# Design review: a minibinder against an SRPBCC domain protein

The target is an SRPBCC domain-containing protein from Actinomycetes, possibly a single domain of it. Its site combines a helix bearing methionines and acidic side chains with largely nonpolar strands and neighboring loops.

Target sequence: MSRHTGTAPTTPAASDTQHTYTLVRELDASAAEIFAAWTTPERYERWAGAEPGSVRMDVRPGGAWQAVMLVPGGQRAPIGGTYREVESGRRLVLDMELPGEAEPTVMTMELAERSQGAERPEGGRTRLTLSQVCASAAERDMAEEGSGMLLDSLTAHLAER

Starting binder sequence: MSVKEKLKEILKDPSRRRVFDLLIKEVNEKKGTDYDEESFLDYIIENPDSTDFYKFVFINKFI

This is the structural model for those sequences.
Amino acid sequence: MSRHTGTAPTTPAASDTQHTYTLVRELDASAAEIFAAWTTPERYERWAGAEPGSVRMDVRPGGAWQAVMLVPGGQRAPIGGTYREVESGRRLVLDMELPGEAEPTVMTMELAERSQGAERPEGGRTRLTLSQVCASAAERDMAEEGSGMLLDSLTAHLAER
Amino acid sequence: MSVKEKLKEILKDPSRRRVFDLLIKEVNEKKGTDYDEESFLDYIIENPDSTDFYKFVFINKFI
């Protein structure tokens, strides 16, 4: 039985029930620098807007991470989860556990540093891909917008150096 | 300025407002509630341990 369309052929490529977004950014930084920004607690605190001193990270498969996000008005939002995959300078897969949700959401960050050729004498340029599988289309749209703002903050952080 | 008033100021950003409206719609559909902007802000402010508060935090990056 086809899902909503009833028009799908017998061999569809992927399930249409997944609600996924993918964001792509071209960043003027090396893959190692971007990966460090995501995996160094003091750096993450600054660009992601976490309470100073609140971020802890055990950056390895099965390791835990936690942070306290600051909300305008002084409210604090403790968050955390577990790293699923860690490939330094290339790939980070982590889950995020939300209060009241039975299943964590999973985020994947991938980095592809561009060939330098003769274009730049030192600075790297890297394609960052951030994706997430969400429980619903509404959650996907919400998460995509929020992640876009988060990546804008990362971009600004990297440009300060 | 109250917490609620501060949140209303950040929701003047069209992108944040769009996502906020989607969250209200999702919560109303899931829980059978009839929140509008005012009552939903009261709800999340009063329930900082709720999943909906955390969704609001994630879709409204705060720095």

All structures and binding effects here are predicted by computation, not measured in a laboratory.

The 63-residue binder starts with helix 2 against the target helix, helix 4 across the strands and helix 1 beside a loop. Each step edits the baseline, meaning the best design so far. Residues numbered above 63 belong to the target; the rest are the binder's unless marked otherwise.

Step 1. Checked in silico, p.Val3Leu, p.Leu23Ile, p.Ser50Ala and p.Tyr54Phe together look like a large downgrade. In the baseline, Tyr54 hydrogen-bonds to the backbone of target Pro78, and phenylalanine lacks the hydroxyl for this. The variant cannot be placed reliably on the target, however, so the cause remains uncertain.

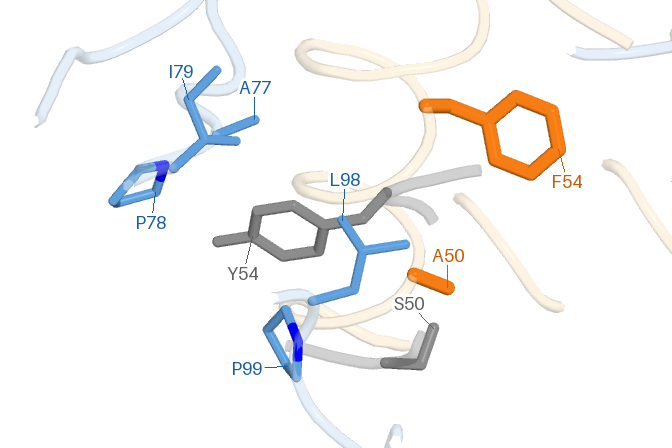
Edits p.Tyr54Phe and p.Ser50Ala, laid onto the earlier pose near target Pro78 and Pro99, with old side chains gray, new ones orange and target residues blue. In every panel, a dashed line is a polar contact in that particular model; the text counts only contacts that most of the models share.

Step 2. The p.Leu22Arg and p.Glu26Trp variant is predicted to bind about as well as the baseline. Arg22 keeps contact with target Met142 and adds a salt bridge to Glu145, while Trp26 trades a hydrogen bond to Ser136 for packing against Ala138 and Glu139. Gains and losses may cancel, and neither edit is kept.

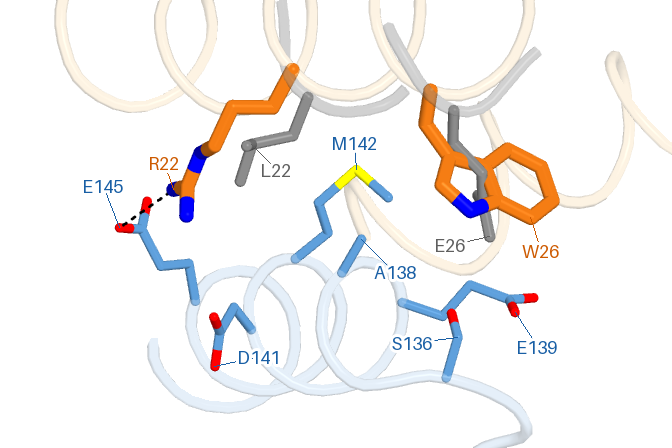
Edits p.Glu26Trp and p.Leu22Arg beside target Ala138, Glu139, Met142 and Glu145.

Step 3. The edit is p.Ile59Phe, and the computed verdict is strongly stabilizing for binding. On helix 4, isoleucine reaches only target Met142, whereas phenylalanine also meets Leu98, Glu139 and Ala143. The larger ring probably fills space left empty before. Tyr54 loses its bond to Pro78, suggesting that bond is dispensable. This variant becomes the baseline.

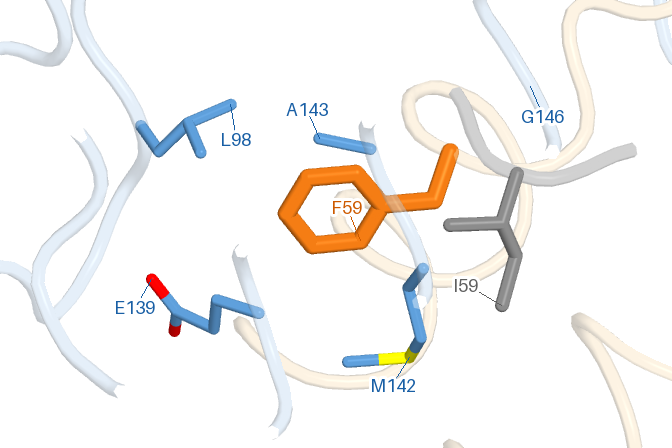
Edit p.Ile59Phe among target Leu98, Glu139, Met142 and Ala143.

Step 4. The predicted affinity of p.Phe59Met comes out behind the baseline. Methionine retains target Glu139 and Met142 but loses Leu98 and Ala143. A flexible chain seems to fill this space less well than a ring, and Phe59 stays.

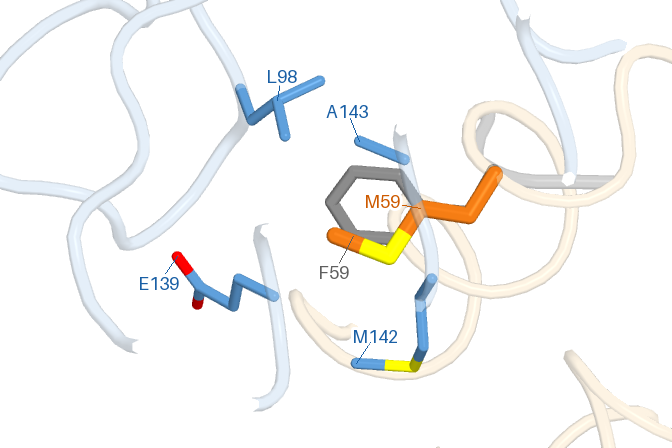
Edit p.Phe59Met among target Leu98, Glu139, Met142 and Ala143.

Step 5. Modelled together, p.Phe20Tyr and p.Lys61Met look like a wash. Position 20 has no consistent target contact either way. Met61 gives up the lysine's packing against target Gly146 and Leu150 and only grazes Met69 and Pro72, apparently at little cost. The baseline stands.

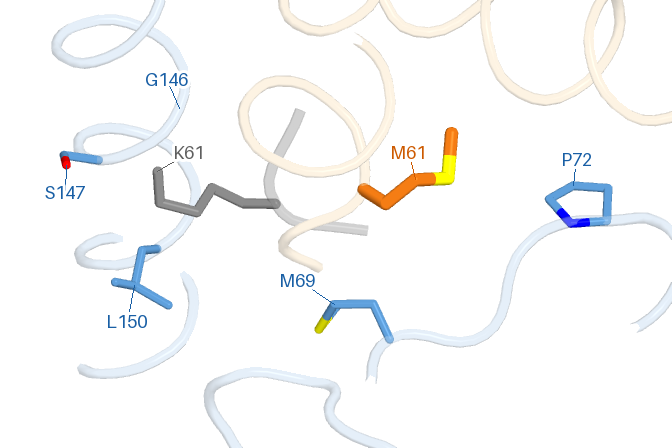
Edit p.Lys61Met near target Met69, Pro72, Gly146 and Leu150.

Step 6. The p.Lys6Glu edit is expected to leave the binder about as able to bind. This helix 1 position exchanges packing against target Pro72 for a hydrogen bond to the Gly73 backbone, plausibly an even trade. The edit is not kept.

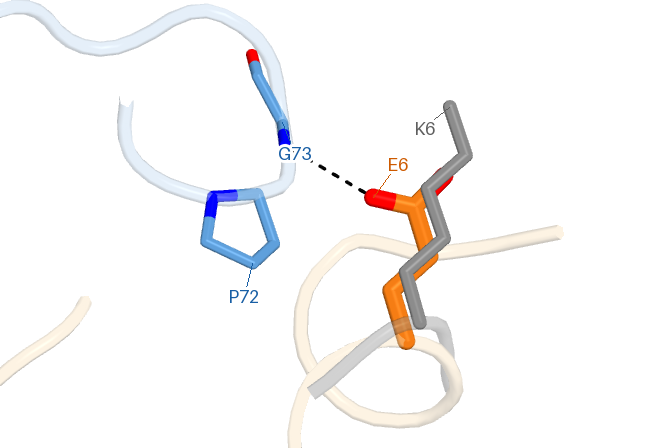
Edit p.Lys6Glu beside target Pro72 and Gly73.

Step 7. For p.Glu26Arg with p.Phe53Leu, the computed verdict is destabilizing for binding. Arg26 turns a like-charge approach to target Glu139 into a salt bridge, but binder Lys55 loses its own bridge to that residue. Leu53 drops the ring's contacts with Val71 and Gln75, and Thr51 loses its hydrogen bond to Pro99. These losses may outweigh the gain; the pair is discarded.

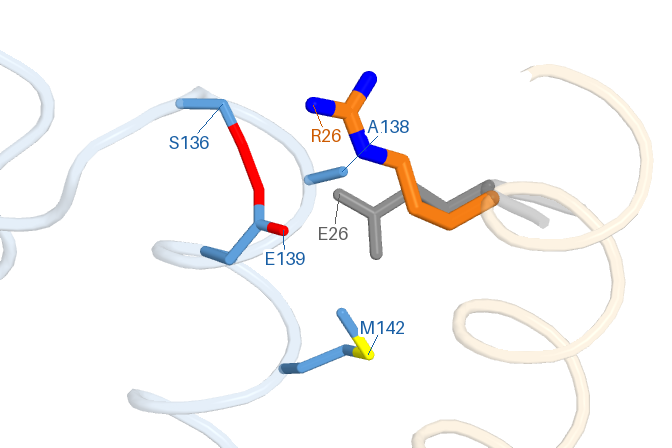
Edit p.Glu26Arg near target Ser136, Ala138 and Glu139.

Step 8. Set against the baseline, p.Arg18Glu falls behind in predicted affinity. The side chain still touches target Glu145, but a salt bridge gives way to neighboring negative charges, which likely explains the decline. Arg18 stays.

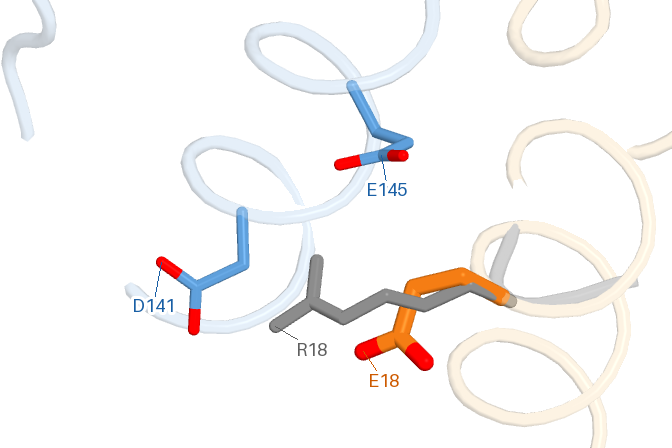
Edit p.Arg18Glu beside target Asp141 and Glu145.

Step 9. In silico, p.Glu26Arg with p.Lys55Ile looks like a downgrade. Arg26 again pairs with target Glu139, but isoleucine cannot make the lysine's bridges to Glu101 and Glu139 and only skims the surface. The new bridge seems a poor substitute, and neither edit is kept.

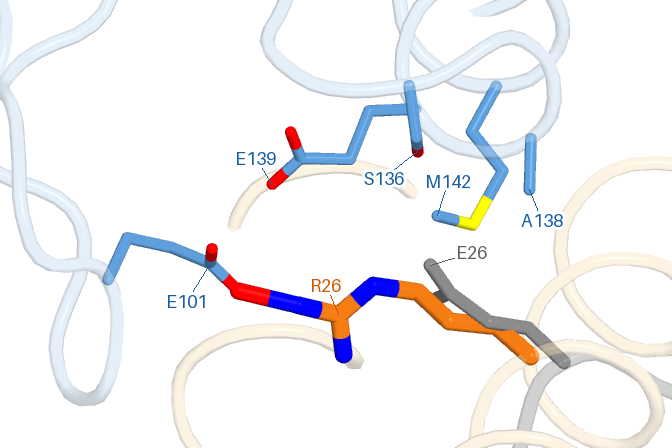
Edit p.Glu26Arg near target Glu101, Ala138 and Glu139.

Step 10. The p.Arg18Leu and p.Leu23Pro variant is predicted to be far less able to bind. Leu18 loses the salt bridge to target Glu145, and binder Ser15 loses its contacts with Glu145 and Met149. Pro23 still touches Met142 but, lacking a backbone amide hydrogen, may distort helix 2. Both edits are dropped.

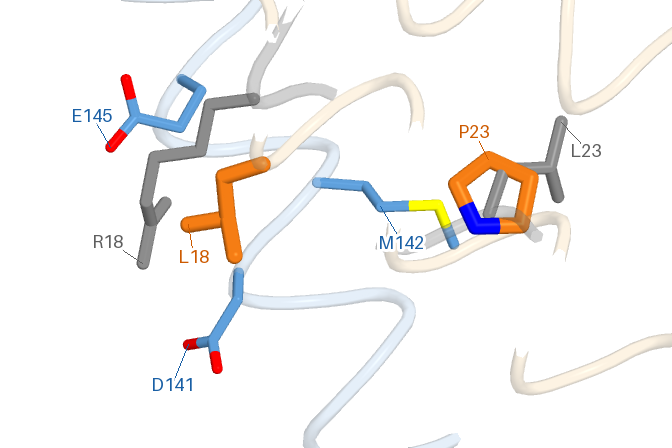
Edits p.Arg18Leu and p.Leu23Pro beside target Asp141, Met142 and Glu145.

Step 11. The edits are p.Val3Lys, p.Ile10Thr, p.Ser15Phe and p.Leu23Ile, and the modelled verdict is strongly destabilizing for binding. Lys3 rests against target Gly73, while Thr10 and Ile23 keep their positions' partners. Phe15 retains packing but forfeits the serine's hydrogen bond to Glu145. That may contribute, though no edit is isolated. The baseline holds.

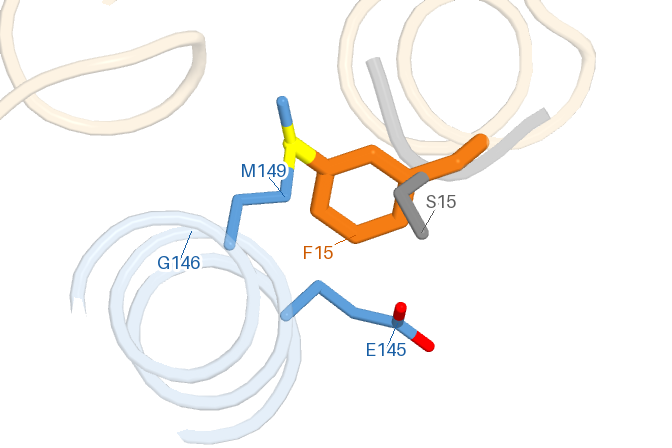
Edit p.Ser15Phe near target Glu145, Gly146 and Met149.

Step 12. The computed affinity of p.Arg18Lys with p.Phe59Leu comes out behind. Lys18 preserves the bridge to target Glu145, whereas Leu59 loses Leu98 and Glu139. The smaller side chain at 59 is therefore the likelier cause. Neither edit is carried forward from this step.

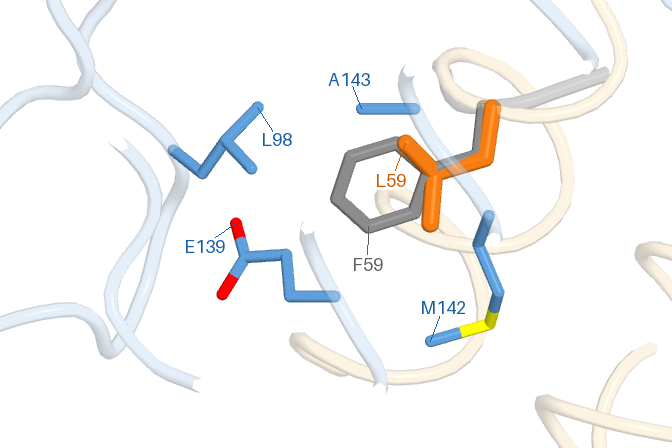
Edit p.Phe59Leu among target Leu98, Glu139, Met142 and Ala143.

Step 13. Checked computationally, p.Val3Phe, p.Ser15Gly, p.Glu26Arg and p.Ile63Ser look like a large downgrade. Phe3 gains packing against target Pro72 and Gln75, but Gly15 loses the hydrogen bond to Glu145 and may loosen helix 2. Arg26 forms no bridge here, and Ser63 mostly withdraws from target Gly49. The causes cannot be separated, and the set is discarded.

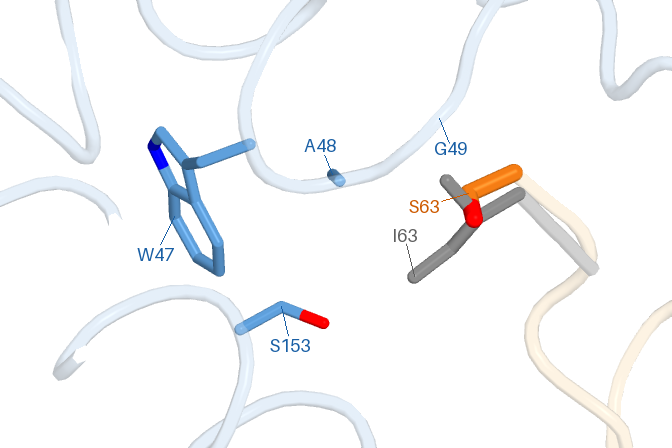
Edit p.Ile63Ser near target Trp47, Ala48 and Gly49.

Step 14. Together, p.Ser15Met and p.Phe58Trp are expected to leave the binder less able to bind. Met15 keeps target Met149 but loses Glu145. Trp58 keeps Ile79 and Met96 while exchanging Leu98 for Met107. Either the missing hydrogen bond or the bulkier ring could be responsible, and the baseline stays.

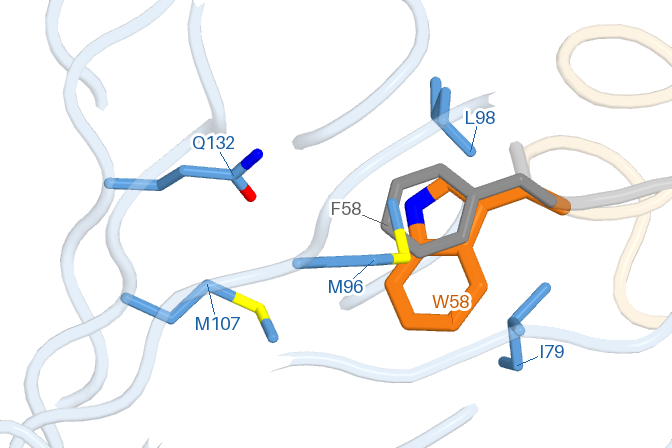
Edit p.Phe58Trp among target Ile79, Met96, Leu98 and Met107.

Step 15. For p.Val19Ile with p.Ile63Ala, the predicted verdict is stabilizing for binding. Ile19 meets target Met142 and Glu145 just as valine does, and Ala63 only brushes target Gly49, where isoleucine packs. The contacts do not explain the gain, although a snugger fit at 19 is possible. Both edits enter the baseline.

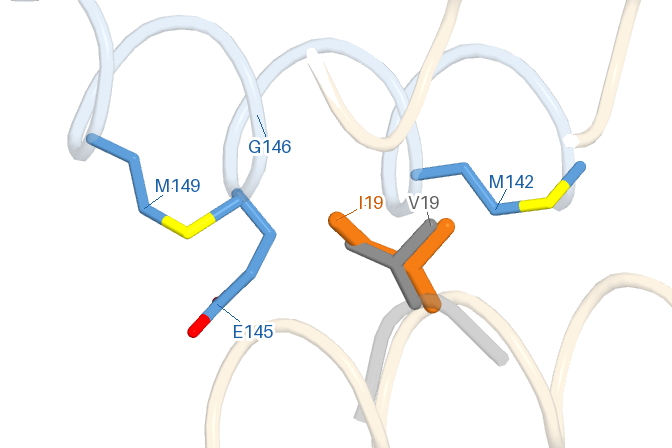
Edit p.Val19Ile beside target Met142 and Glu145.

Step 16. The modelled affinity of p.Phe53Leu with p.Phe59Met comes out far behind the new baseline. Phe53 lies against target Val71, Gln75 and Ala77, whereas leucine scarcely reaches Gln75. Met59 loses Glu139, and binder Thr51 loses Pro99 and Glu101. Removing both rings probably unsettles helix 4, and both phenylalanines stay.

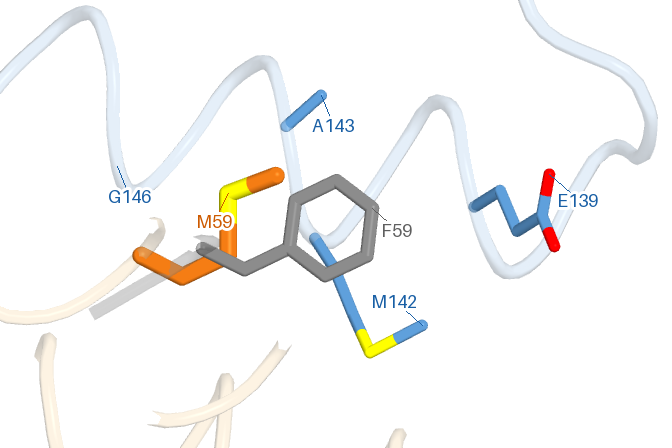
Edit p.Phe59Met near target Glu139, Met142 and Ala143.

Step 17. In silico, p.Ile45Glu with p.Phe59Leu looks like a large downgrade. Position 45, on helix 3, loses its backbone hydrogen bond to target Gln75, and Leu59 loses Glu139. Since glutamate has the same backbone groups, the lost bond suggests a local shift. Neither edit is kept.

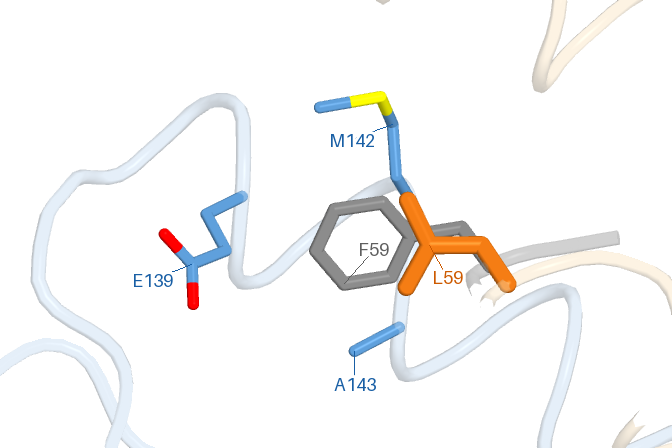
Edit p.Phe59Leu near target Glu139, Met142 and Ala143.

Step 18. The p.Val3Ala, p.Arg18Lys, p.Leu22Ile and p.Phe58His variant is predicted to be better able to bind. Ala3 keeps target Gly73, and His58 keeps Met96, Leu98 and Thr105. Lys18 adds packing to the Glu145 bridge, while Ile22 moves from Asp141 to Ala138 and retains Met142. Binder Glu26 loses its Ser136 bond but also its close approach to Glu139. Better packing and less repulsion may both help, though no single edit can be credited. All are kept.

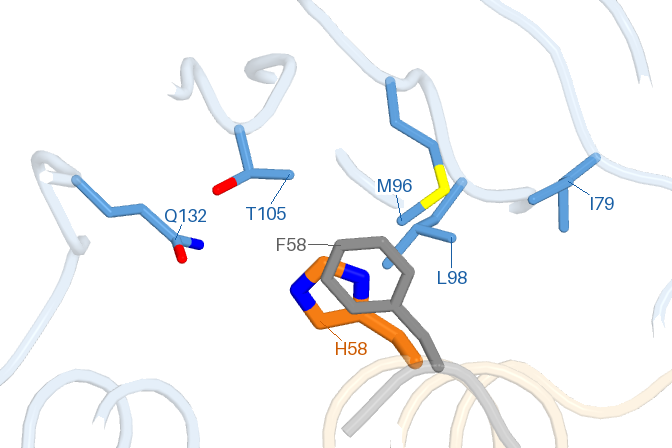
Edit p.Phe58His among target Met96, Leu98 and Thr105.

The step 18 design is the best overall and is predicted to bind far better than the start. It carries p.Val3Ala, p.Arg18Lys, p.Val19Ile, p.Leu22Ile, p.Phe58His, p.Ile59Phe and p.Ile63Ala.

Final binder sequence: MSAKEKLKEILKDPSRRKIFDILIKEVNEKKGTDYDEESFLDYIIENPDSTDFYKFVHFNKFA

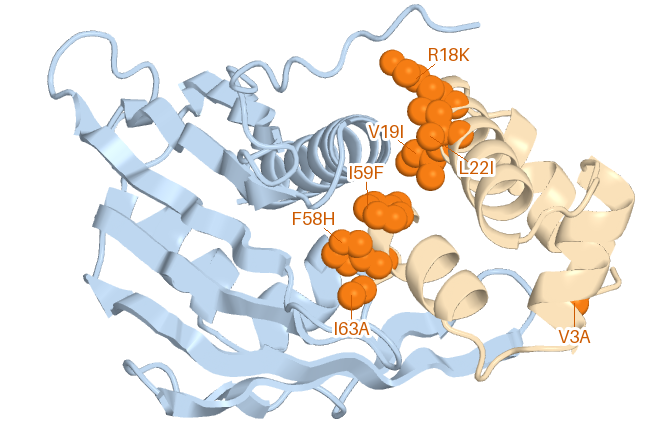
The final complex, with the target pale blue, the binder pale orange and side chains that differ from the start as orange spheres.

The predictions most clearly favor phenylalanine at binder position 59, against target Glu139, Met142 and Ala143, and a positive side chain at 18, paired with Glu145. Single edits support both preferences.

Combined edits give weaker support for a small hydrogen-bonding serine at 15, an aromatic ring at 53, and lysine at 55 bridging target Glu101 and Glu139. The favored design also surrounds Met142 with aliphatic side chains at 19, 22 and 23, and accommodates histidine at 58 against the strands.

The predictions argue against isoleucine, methionine or leucine at 59 and a negative charge at 18. Arginine at 26, leucine at 53, proline or isoleucine at 23, and replacements for Ser15 appear only in losing combinations, so they warrant caution, although none is tested alone.